The target is the UPF0225 protein YchJ from Methylophaga frappieri.

Target sequence: MATQLMRARYSAFTLGKIDFLLQTLHPDKRQPDDREHLETICATTTWLGLTILANTQQTDTASVEFVAFYDDSPLGQLHERSQFTYETGLWFYRDGLILPPVSLPRNAVCLCGSGLKFKRCHGR

Starting nanobody, numbered sequentially along the chain: QVQLVESGGGLVQAGGSLRLSCAASGFIGRILLTHWYRQAPGKEREWVAAIRGSGGSTHYADSVKGRFTISRDNAKNTVYLQMNSLKPEDTAVYYCNVYQLKNIDRLGEYWGQGTQVTVSS

A model of the two together, with the target as the first chain:
């Protein structure tokens, strides 16, 4: 399932598993500088959580909309609608469109694990 | 539509100060890196300073360390370059350069139009 691949790729971003990210990128979308880009993103980003917002799946294609949060002030968000294809028994990530940030409740517990409310931590 | 607009350039005597601004608009997602570059007439463009993310890490070329300070105002989505103790060799067009996430796998690169700094001896 495309959402399973998205969760696996998110885990790979958190762990710096660049080879997995390259292998699961669709061959038609690969570029010579992919490794450098992925390494930079992993090296500069502390991911705090992933939320799948929507999933539309057909037989061999899928669209997965997610928000990935990262440590920044104010709280970083990557809100993306991603496209996936199923080929030869495997799902591949193709591309994504960045969308505007989602609203977060000020009184909810902050995603960083501090135990503080959002408004007193990453939402101040 | 992504736009970077530099401002704050001008003519200043040696030993003087200027503050450059790089105002970003139309950006969605994370700005990973903002750089200042400069290009003097007849010279190659050279890197000057960098600020990572929302203002955590800063880095400087040896030629400007101790004289220039890069900073960020997140509320205004603006990066500054404070230039003190200016020298004639600092005369150049200064360019703002930004890397932003294009999608989870890739970075997009953007440049401003540049602002002229002229330091008279």
């Amino acid at each position: 399932m495309a959402t399973q691949l998205m969760r696996a790729r998110y885990s790979a971003f958190t762990l710096g598993k660049i080879d997995f990210l390259l292998q699961t990128l669709h061959p038609d979308k690969r570029q010579p500088d992919d490794r450098e880009h992925l390494e930079t993103i992993c090296a500069t980003t502390t991911w705090l959580g992933l939320t799948i917002l929507a999933n539309t799946q057909q037989t061999d294609t899928a669209s997965v909309e997610f928000v990935a949060f990262y440590d920044d002030s104010p709280l970083g968000q990557l809100h993306e609608r991603s496209q996936f294809t199923y080929e030869t028994g495997l799902w591949f990530y193709r591309d994504g469109l960045i969308l505007p940030p989602v609203s977060l409740p000020r009184n909810a517990v902050c995603l960083c694990g501090s135990g503080l409310k959002f408004k007193r931590c990453h939402g101040r | 539509q992504v736009q970077l607009v530099e401002s704050g350039g001008g003519l200043v005597q040696a030993g003087g100060s200027l503050r450059l601004s790089c105002a970003a608009s139309g950006f969605i997602g994370r700005i990973l890196l903002t750089h200042w570059y400069r290009q003097a007439p007849g010279k190659e463009r050279e890197w000057v300073a960098a600020i990572r993310g929302s203002g955590g890490s800063t880095h400087y070329a040896d030629s400007v360390k101790g004289r220039f300070t890069i900073s960020r105002d997140n509320a205004k989505n603006t990066v500054y370059l404070q230039m003190n103790s200016l020298k004639p060799e600092d005369t150049a067009v200064y360019y703002c350069n930004v890397y932003q996430l294009k999608n989870i796998d890739r970075l997009g690169e953007y440049w401003g139009q540049g602002t002229q700094v002229t330091v008279s001896s």

All structures and effects here are computational: a prediction, not an assay, decides each outcome.

Round 1 changes the binder's glycine 55 to serine, in CDR2. It seems that this substitution is favorable to predicted binding. Neither residue holds a steady contact, but neighboring Ser54 now lies against the target's Asp72 and hydrogen bonds to the backbone of its Asp71. The benefit may therefore be indirect, through loop shape. Ser55 joins the parent sequence, the best design so far.

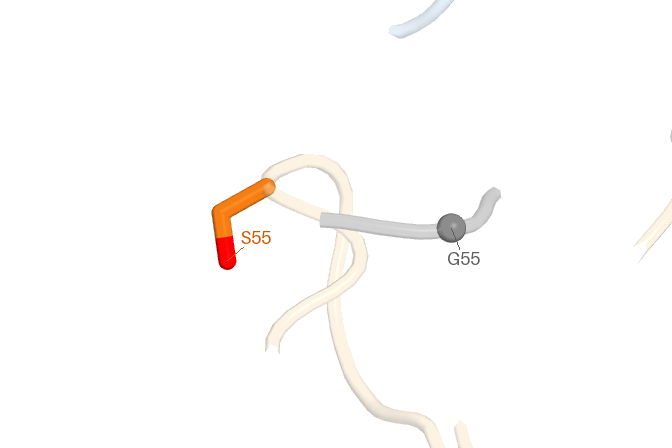
Glycine 55 to serine, with no target residue near enough to draw; close-ups show old side chains in gray, new ones in orange and target residues in blue. In every panel, a dashed line is a polar contact in that particular model; the discussion ignores those that don't recur across predictions.

The short version for round 2, glycine 53 to arginine in CDR2: likely worse binding. The glycine only grazes the target's Thr44, whereas the arginine forms a salt bridge with its Asp72. However, the binder's Ser54 and Asn74 lose hydrogen bonds to the target backbone at Asp71 and Ser73. In this setting, the new charge pair apparently does not repay those losses. The parent sequence stands.

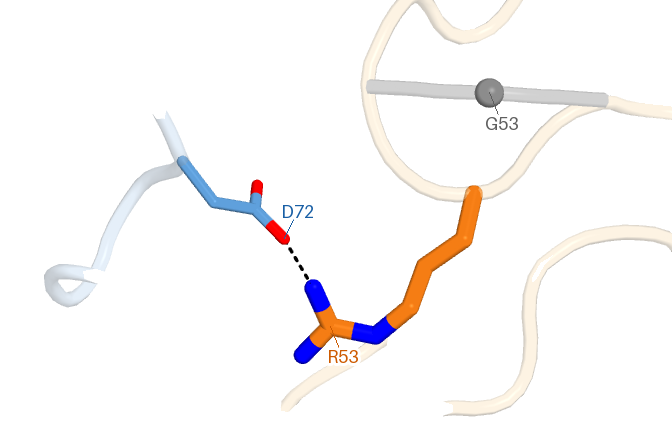
Glycine 53 to arginine, beside the target's Asp72.

Round 3 combines isoleucine 28 to tyrosine and leucine 33 to isoleucine in CDR1 with aspartate 105 to asparagine and arginine 106 to tryptophan in CDR3. Computationally, this binder compares unfavorably with the parent sequence. Asn105 reduces a salt bridge with the target's Arg9 to a hydrogen bond. Trp106 finds new surface on the target's Leu25, Lys29, Tyr93 and Asp95 but gives up salt bridges to Asp33 and Asp34. The CDR1 contacts change little. Lost charge pairing is a plausible cause, though no substitution is isolated, and none is kept.

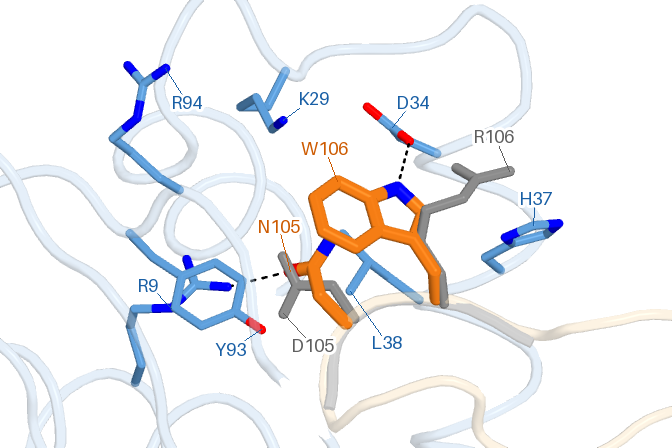
Arginine 106 to tryptophan and aspartate 105 to asparagine, with target residues including Arg9, Asp34, His37 and Tyr93.

Relative to the parent sequence, round 4's glycine 29 to phenylalanine in CDR1 seems to disfavor complex formation in the model. The ring rests on the target's Ile98, which the glycine only brushes, but the binder's Ser54 loses its hold on the target's Asp71 and Asp72. A side chain here may shift how the loops sit. Gly29 stays.

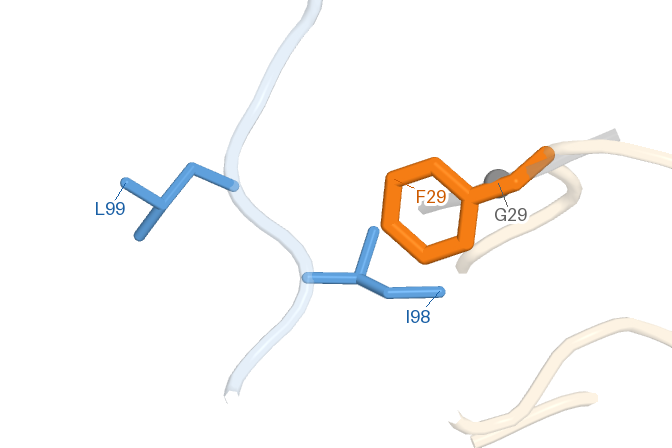
Glycine 29 to phenylalanine, near the target's Ile98 and Leu99.

Round 5 takes asparagine 103 to glycine in CDR3. It seems that this is highly unfavorable to predicted binding. The asparagine sits against the target's Gly96, while the glycine makes only glancing contacts. Next door, the binder's Ile104 pulls away from the side of the target's Glu80 and from Tyr93, despite some new CDR3 contacts elsewhere. Asn103 probably helps position that neighbor, and it is retained.

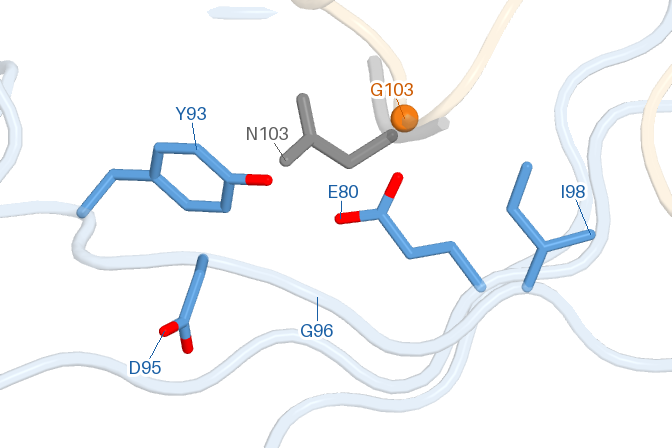
Asparagine 103 to glycine, with the target's Glu80, Tyr93, Asp95, Gly96 and Ile98.

The short version for round 6, which joins glycine 53 to asparagine, arginine 106 to lysine and leucine 107 to valine: likely worse binding. Lys106 keeps the salt bridge to the target's Asp34 but loses Asp33, Gln31 and His37, gaining a hydrogen bond to the Lys29 backbone. Val107 no longer reaches the target's Thr40, and Asn53 finds no lasting partner. Lysine may be unable to match the spread of bonds from arginine's broad guanidinium group, but the effects cannot be separated. The set is dropped.

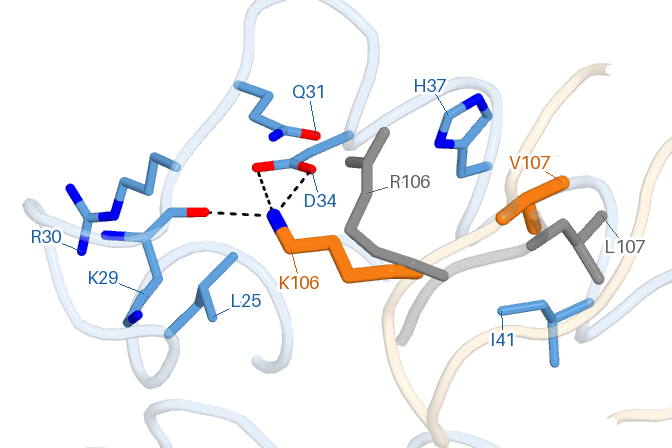
Arginine 106 to lysine and leucine 107 to valine, with target residues including Lys29, Gln31, Asp34, His37 and Ile41.

Round 7 makes arginine 30 to alanine and leucine 32 to tyrosine in CDR1, plus asparagine 103 to serine and arginine 106 to tyrosine. Computationally, this binder compares very unfavorably with the parent sequence. The model cannot place it reliably, so its contacts are unknown. The set removes Arg30's salt bridge to the target's Asp72, Arg106's bridges to Asp33 and Asp34, and the asparagine that mattered in round 5. Any of these could contribute, and nothing carries forward.

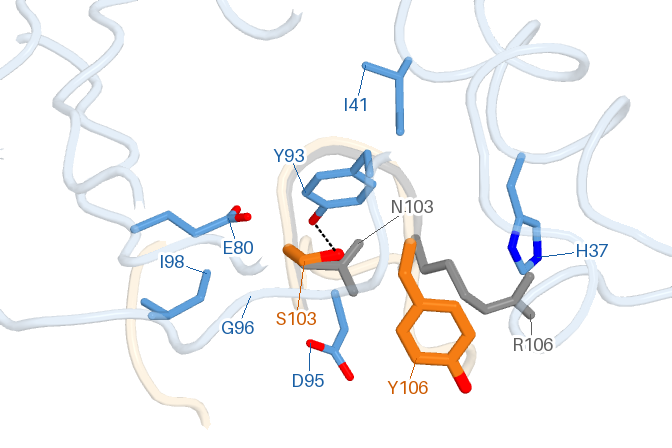
Arginine 106 to tyrosine and asparagine 103 to serine, with target residues including His37, Glu80, Tyr93 and Gly96.

Round 8 brings together leucine 32 to isoleucine, asparagine 103 to glycine and isoleucine 104 to threonine. Relative to the parent sequence, these seem to strongly disfavor formation of the modelled complex. Ile104 nestles among the target's Phe13, Phe66, Leu78, Glu80 and Tyr93; the smaller, polar threonine keeps only Phe13 and the backbone hydrogen bond to Glu80. Position 32 stays marginal. An underfilled hydrophobic pocket is a reasonable suspect, but Gly103 alone is already very costly. The parent sequence is unchanged.

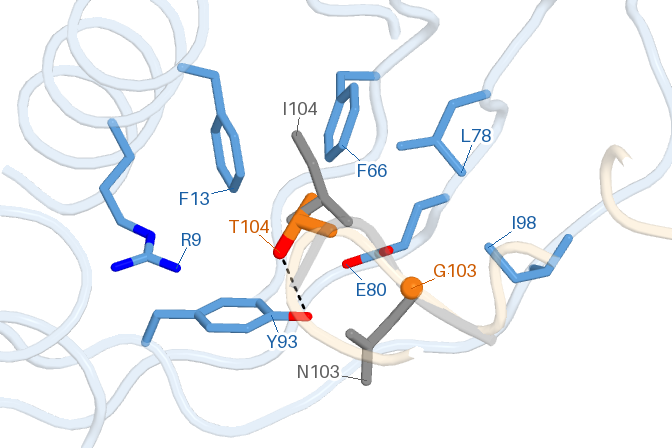
Isoleucine 104 to threonine and asparagine 103 to glycine, with target residues including Phe13, Phe66, Leu78, Glu80 and Tyr93.

Round 9 introduces arginine 52 to isoleucine in CDR2, with glutamine 100 to lysine and leucine 107 to tyrosine in CDR3. It seems that this set is favorable to predicted binding. Ile52 settles against the target's Thr44, which the arginine only skims, and may suit the threonine's methyl group. Tyr107 keeps the backbone hydrogen bond to the target's His37, trading side-chain contact with Ile41 for His37. Position 100 has no steady partner either way. Credit cannot be divided here, and all three enter the parent sequence.

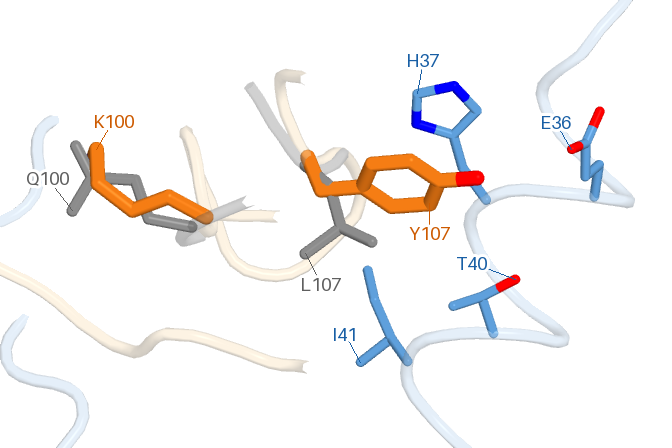
Leucine 107 to tyrosine and glutamine 100 to lysine, with the target's Glu36, His37, Thr40 and Ile41.

The short version for round 10, glycine 29 to leucine: likely much worse binding. Like the earlier phenylalanine, the leucine leans on the target's Ile98. Around it, the binder's Ile28, Arg30 and Leu32 lose packing against the target's Pro100, Thr45 and Ile41, respectively. This suggests that CDR1 needs glycine's small size or backbone freedom to seat itself. Gly29 remains.

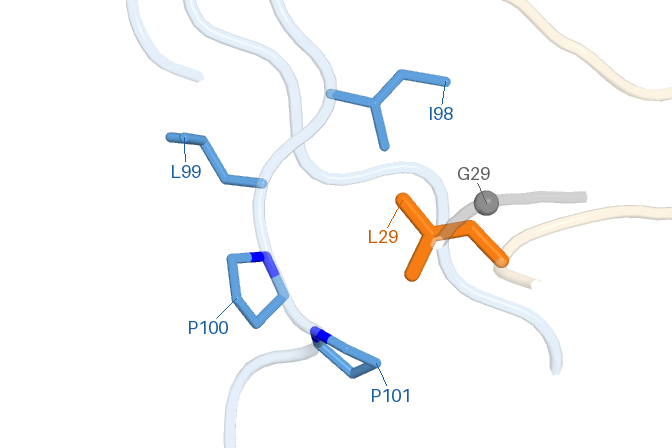
Glycine 29 to leucine, beside the target's Ile98, Leu99, Pro100 and Pro101.

Round 11 combines isoleucine 28 to threonine, glycine 29 to serine, serine 57 to threonine in CDR2 and tyrosine 107 to leucine. Computationally, the resulting binder compares unfavorably with the parent sequence. Thr28 loosens the isoleucine's hydrophobic contact with the target's Ile98 to Pro100 stretch. Ser29 meets the target's Ile98, while the binder's Arg30 loses its hydrogen bonds to the target's Thr44 and Thr45. Leu107 regains its former contacts, and position 57 has no stable ones. Disturbance of CDR1 is a plausible explanation, and the set is discarded.

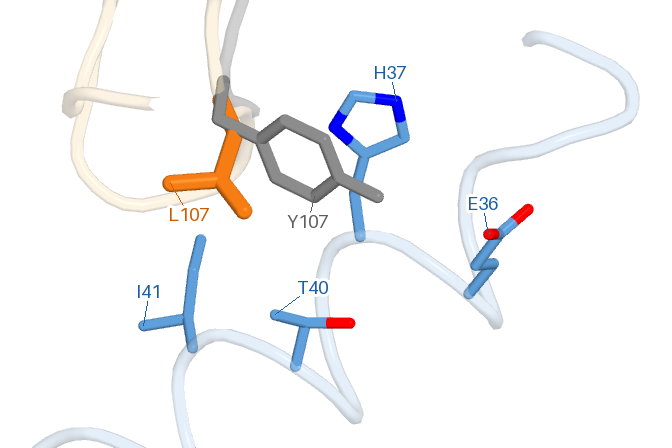
Tyrosine 107 to leucine, with the target's Glu36, His37, Thr40 and Ile41.

Round 12 makes arginine 30 to isoleucine, glycine 53 to arginine, tyrosine 107 to leucine and glycine 108 to aspartate in CDR3. Relative to the parent sequence, these seem to favor complex formation in the model. Ile30 exchanges hydrogen bonds with the target's Thr44 and Thr45 for a hydrophobic seat on Tyr70, Leu78 and Ile98. Arg53 pairs with the target's Asp72, Leu107 returns to its Ile41, and Asp108 has no consistent contact. Since Arg53 is unfavorable alone in round 2, it is either helped by its new surroundings or outweighed by its companions. All four pass into the parent sequence.

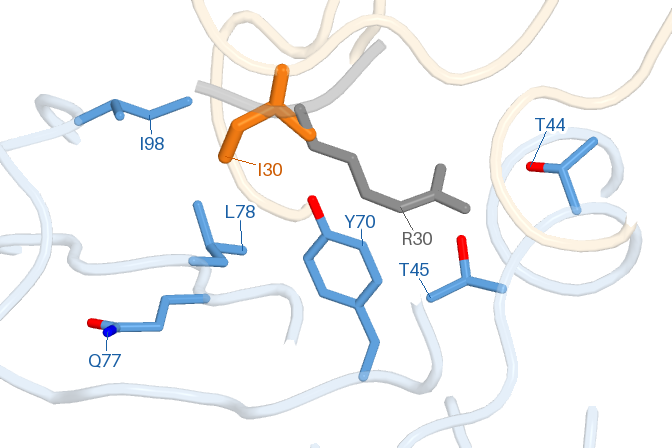
Arginine 30 to isoleucine, with target residues including Thr44, Thr45, Tyr70, Leu78 and Ile98.

Round 13 takes isoleucine 30 to arginine, serine 57 to threonine and, in CDR3, tyrosine 99 to aspartate. It seems that the combination is highly unfavorable to predicted binding. Arg30 recovers its hydrogen bonds to the target's Thr44 and Thr45 but abandons Leu78 and Ile98. Asp99 loses the tyrosine's faint touch on the target's Thr40, and Thr57 finds no partner. This fits a hydrophobic preference at position 30, although Asp99 could also unsettle the loop. None is adopted.

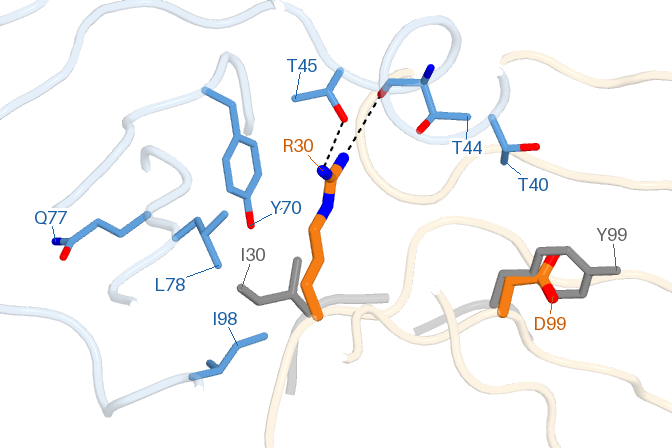
Isoleucine 30 to arginine and tyrosine 99 to aspartate, with target residues including Thr40, Thr44, Thr45, Tyr70 and Leu78.

The short version for round 14, isoleucine 52 to arginine: likely worse binding. The arginine still lies on the target's Thr44 and adds a hydrogen bond to the Ala43 backbone, so the contacts do not explain the decline. Desolvating a long, charged side chain may cost more than that bond returns. This lone reversal supports Ile52, which stays.

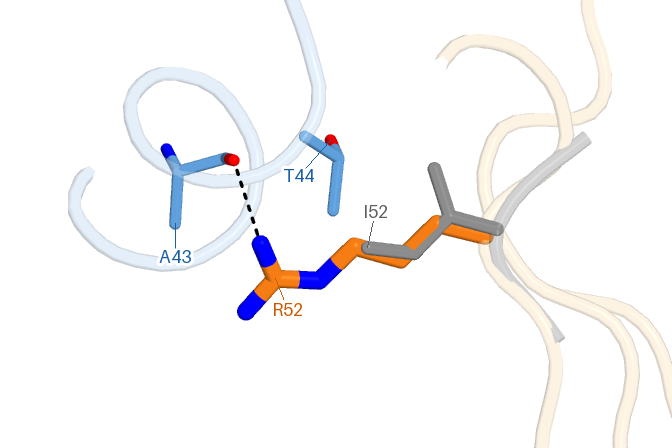
Isoleucine 52 to arginine, beside the target's Ala43 and Thr44.

Round 15 combines isoleucine 30 to leucine, leucine 32 to threonine and isoleucine 104 to tryptophan. Computationally, this binder compares unfavorably with the parent sequence. Leu30 keeps the same hydrophobic partners and adds a backbone hydrogen bond to the target's Tyr70, while Thr32 lets go of its Ile41. Trp104 reaches the target's Met6, Tyr10 and Trp47 but no longer packs against Glu80 or Tyr93. The binder's Leu101 and Asn103 also lose contacts, hinting that the large ring displaces CDR3, though it is not tested alone. The parent sequence holds.

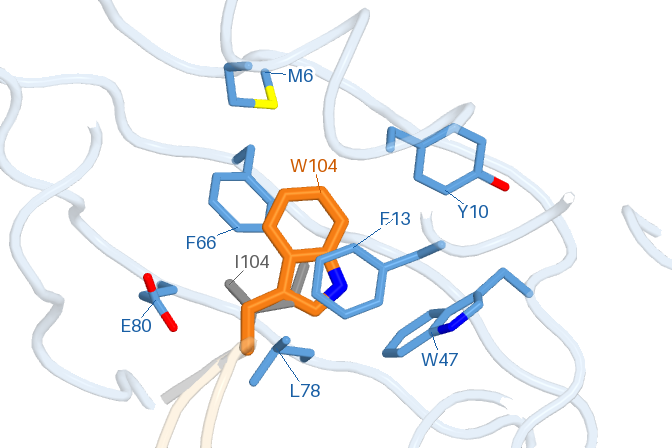
Isoleucine 104 to tryptophan, with target residues including Met6, Tyr10, Phe13, Trp47, Phe66 and Leu78.

Round 16 makes isoleucine 30 to lysine, asparagine 103 to leucine, isoleucine 104 to tyrosine and aspartate 105 to valine. Relative to the parent sequence, these seem to strongly disfavor formation of the predicted complex. No trustworthy binding arrangement emerges. The set puts a charge where Ile30 meets hydrophobic surface, alters the pocket-filling residue and its neighbor, and removes the acid that pairs with the target's Arg9. The damage cannot be apportioned, and the set is not kept.

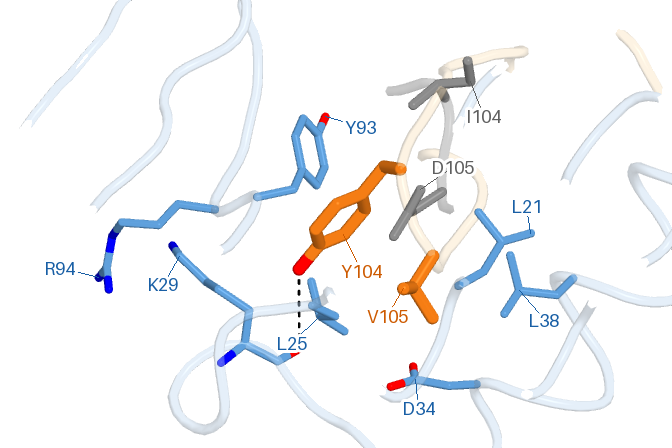
Isoleucine 104 to tyrosine and aspartate 105 to valine, with target residues including Leu25, Lys29, Asp34, Leu38 and Tyr93.

The best design overall comes from round 12, with a confidently modelled interface and far better predicted binding than the start. It differs from the start at Ile30, Ile52, Arg53, Ser55, Lys100 and Asp108.

Final sequence: QVQLVESGGGLVQAGGSLRLSCAASGFIGIILLTHWYRQAPGKEREWVAAIIRSSGSTHYADSVKGRFTISRDNAKNTVYLQMNSLKPEDTAVYYCNVYKLKNIDRLDEYWGQGTQVTVSS

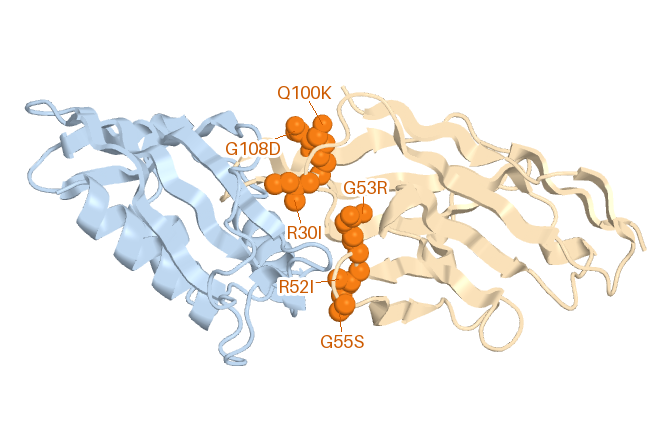
The whole final complex, with the target in pale blue, the binder in pale orange and side chains that differ from the start as orange spheres.

For this target, the predictions favor an interface centered on CDR3. A medium-sized hydrophobic residue, Ile104, fills the target's pocket of Phe13, Phe66, Leu78 and Tyr93, with Asn103 beside it. An acid at binder position 105 pairs with the target's Arg9, and arginine at 106 with its Asp33 and Asp34. The binder's Leu101 and Leu107 cover the target's Ile41, though tyrosine also appears tolerated at 107. In the other loops, the predictions favor isoleucine at 30 against the target's Tyr70, Leu78 and Ile98, isoleucine at 52 against its Thr44, and serine at 55. Arg53 pairs with the target's Asp72 but shows no benefit alone.

The clearest things to avoid, by these predictions, are replacing the binder's Gly29, putting glycine at 103 and restoring arginine at 52. Evidence from combined substitutions also argues against resizing Ile104, neutralizing Asp105 or replacing Arg106. A new contact at one position often fails to improve predicted binding when other residues lose theirs.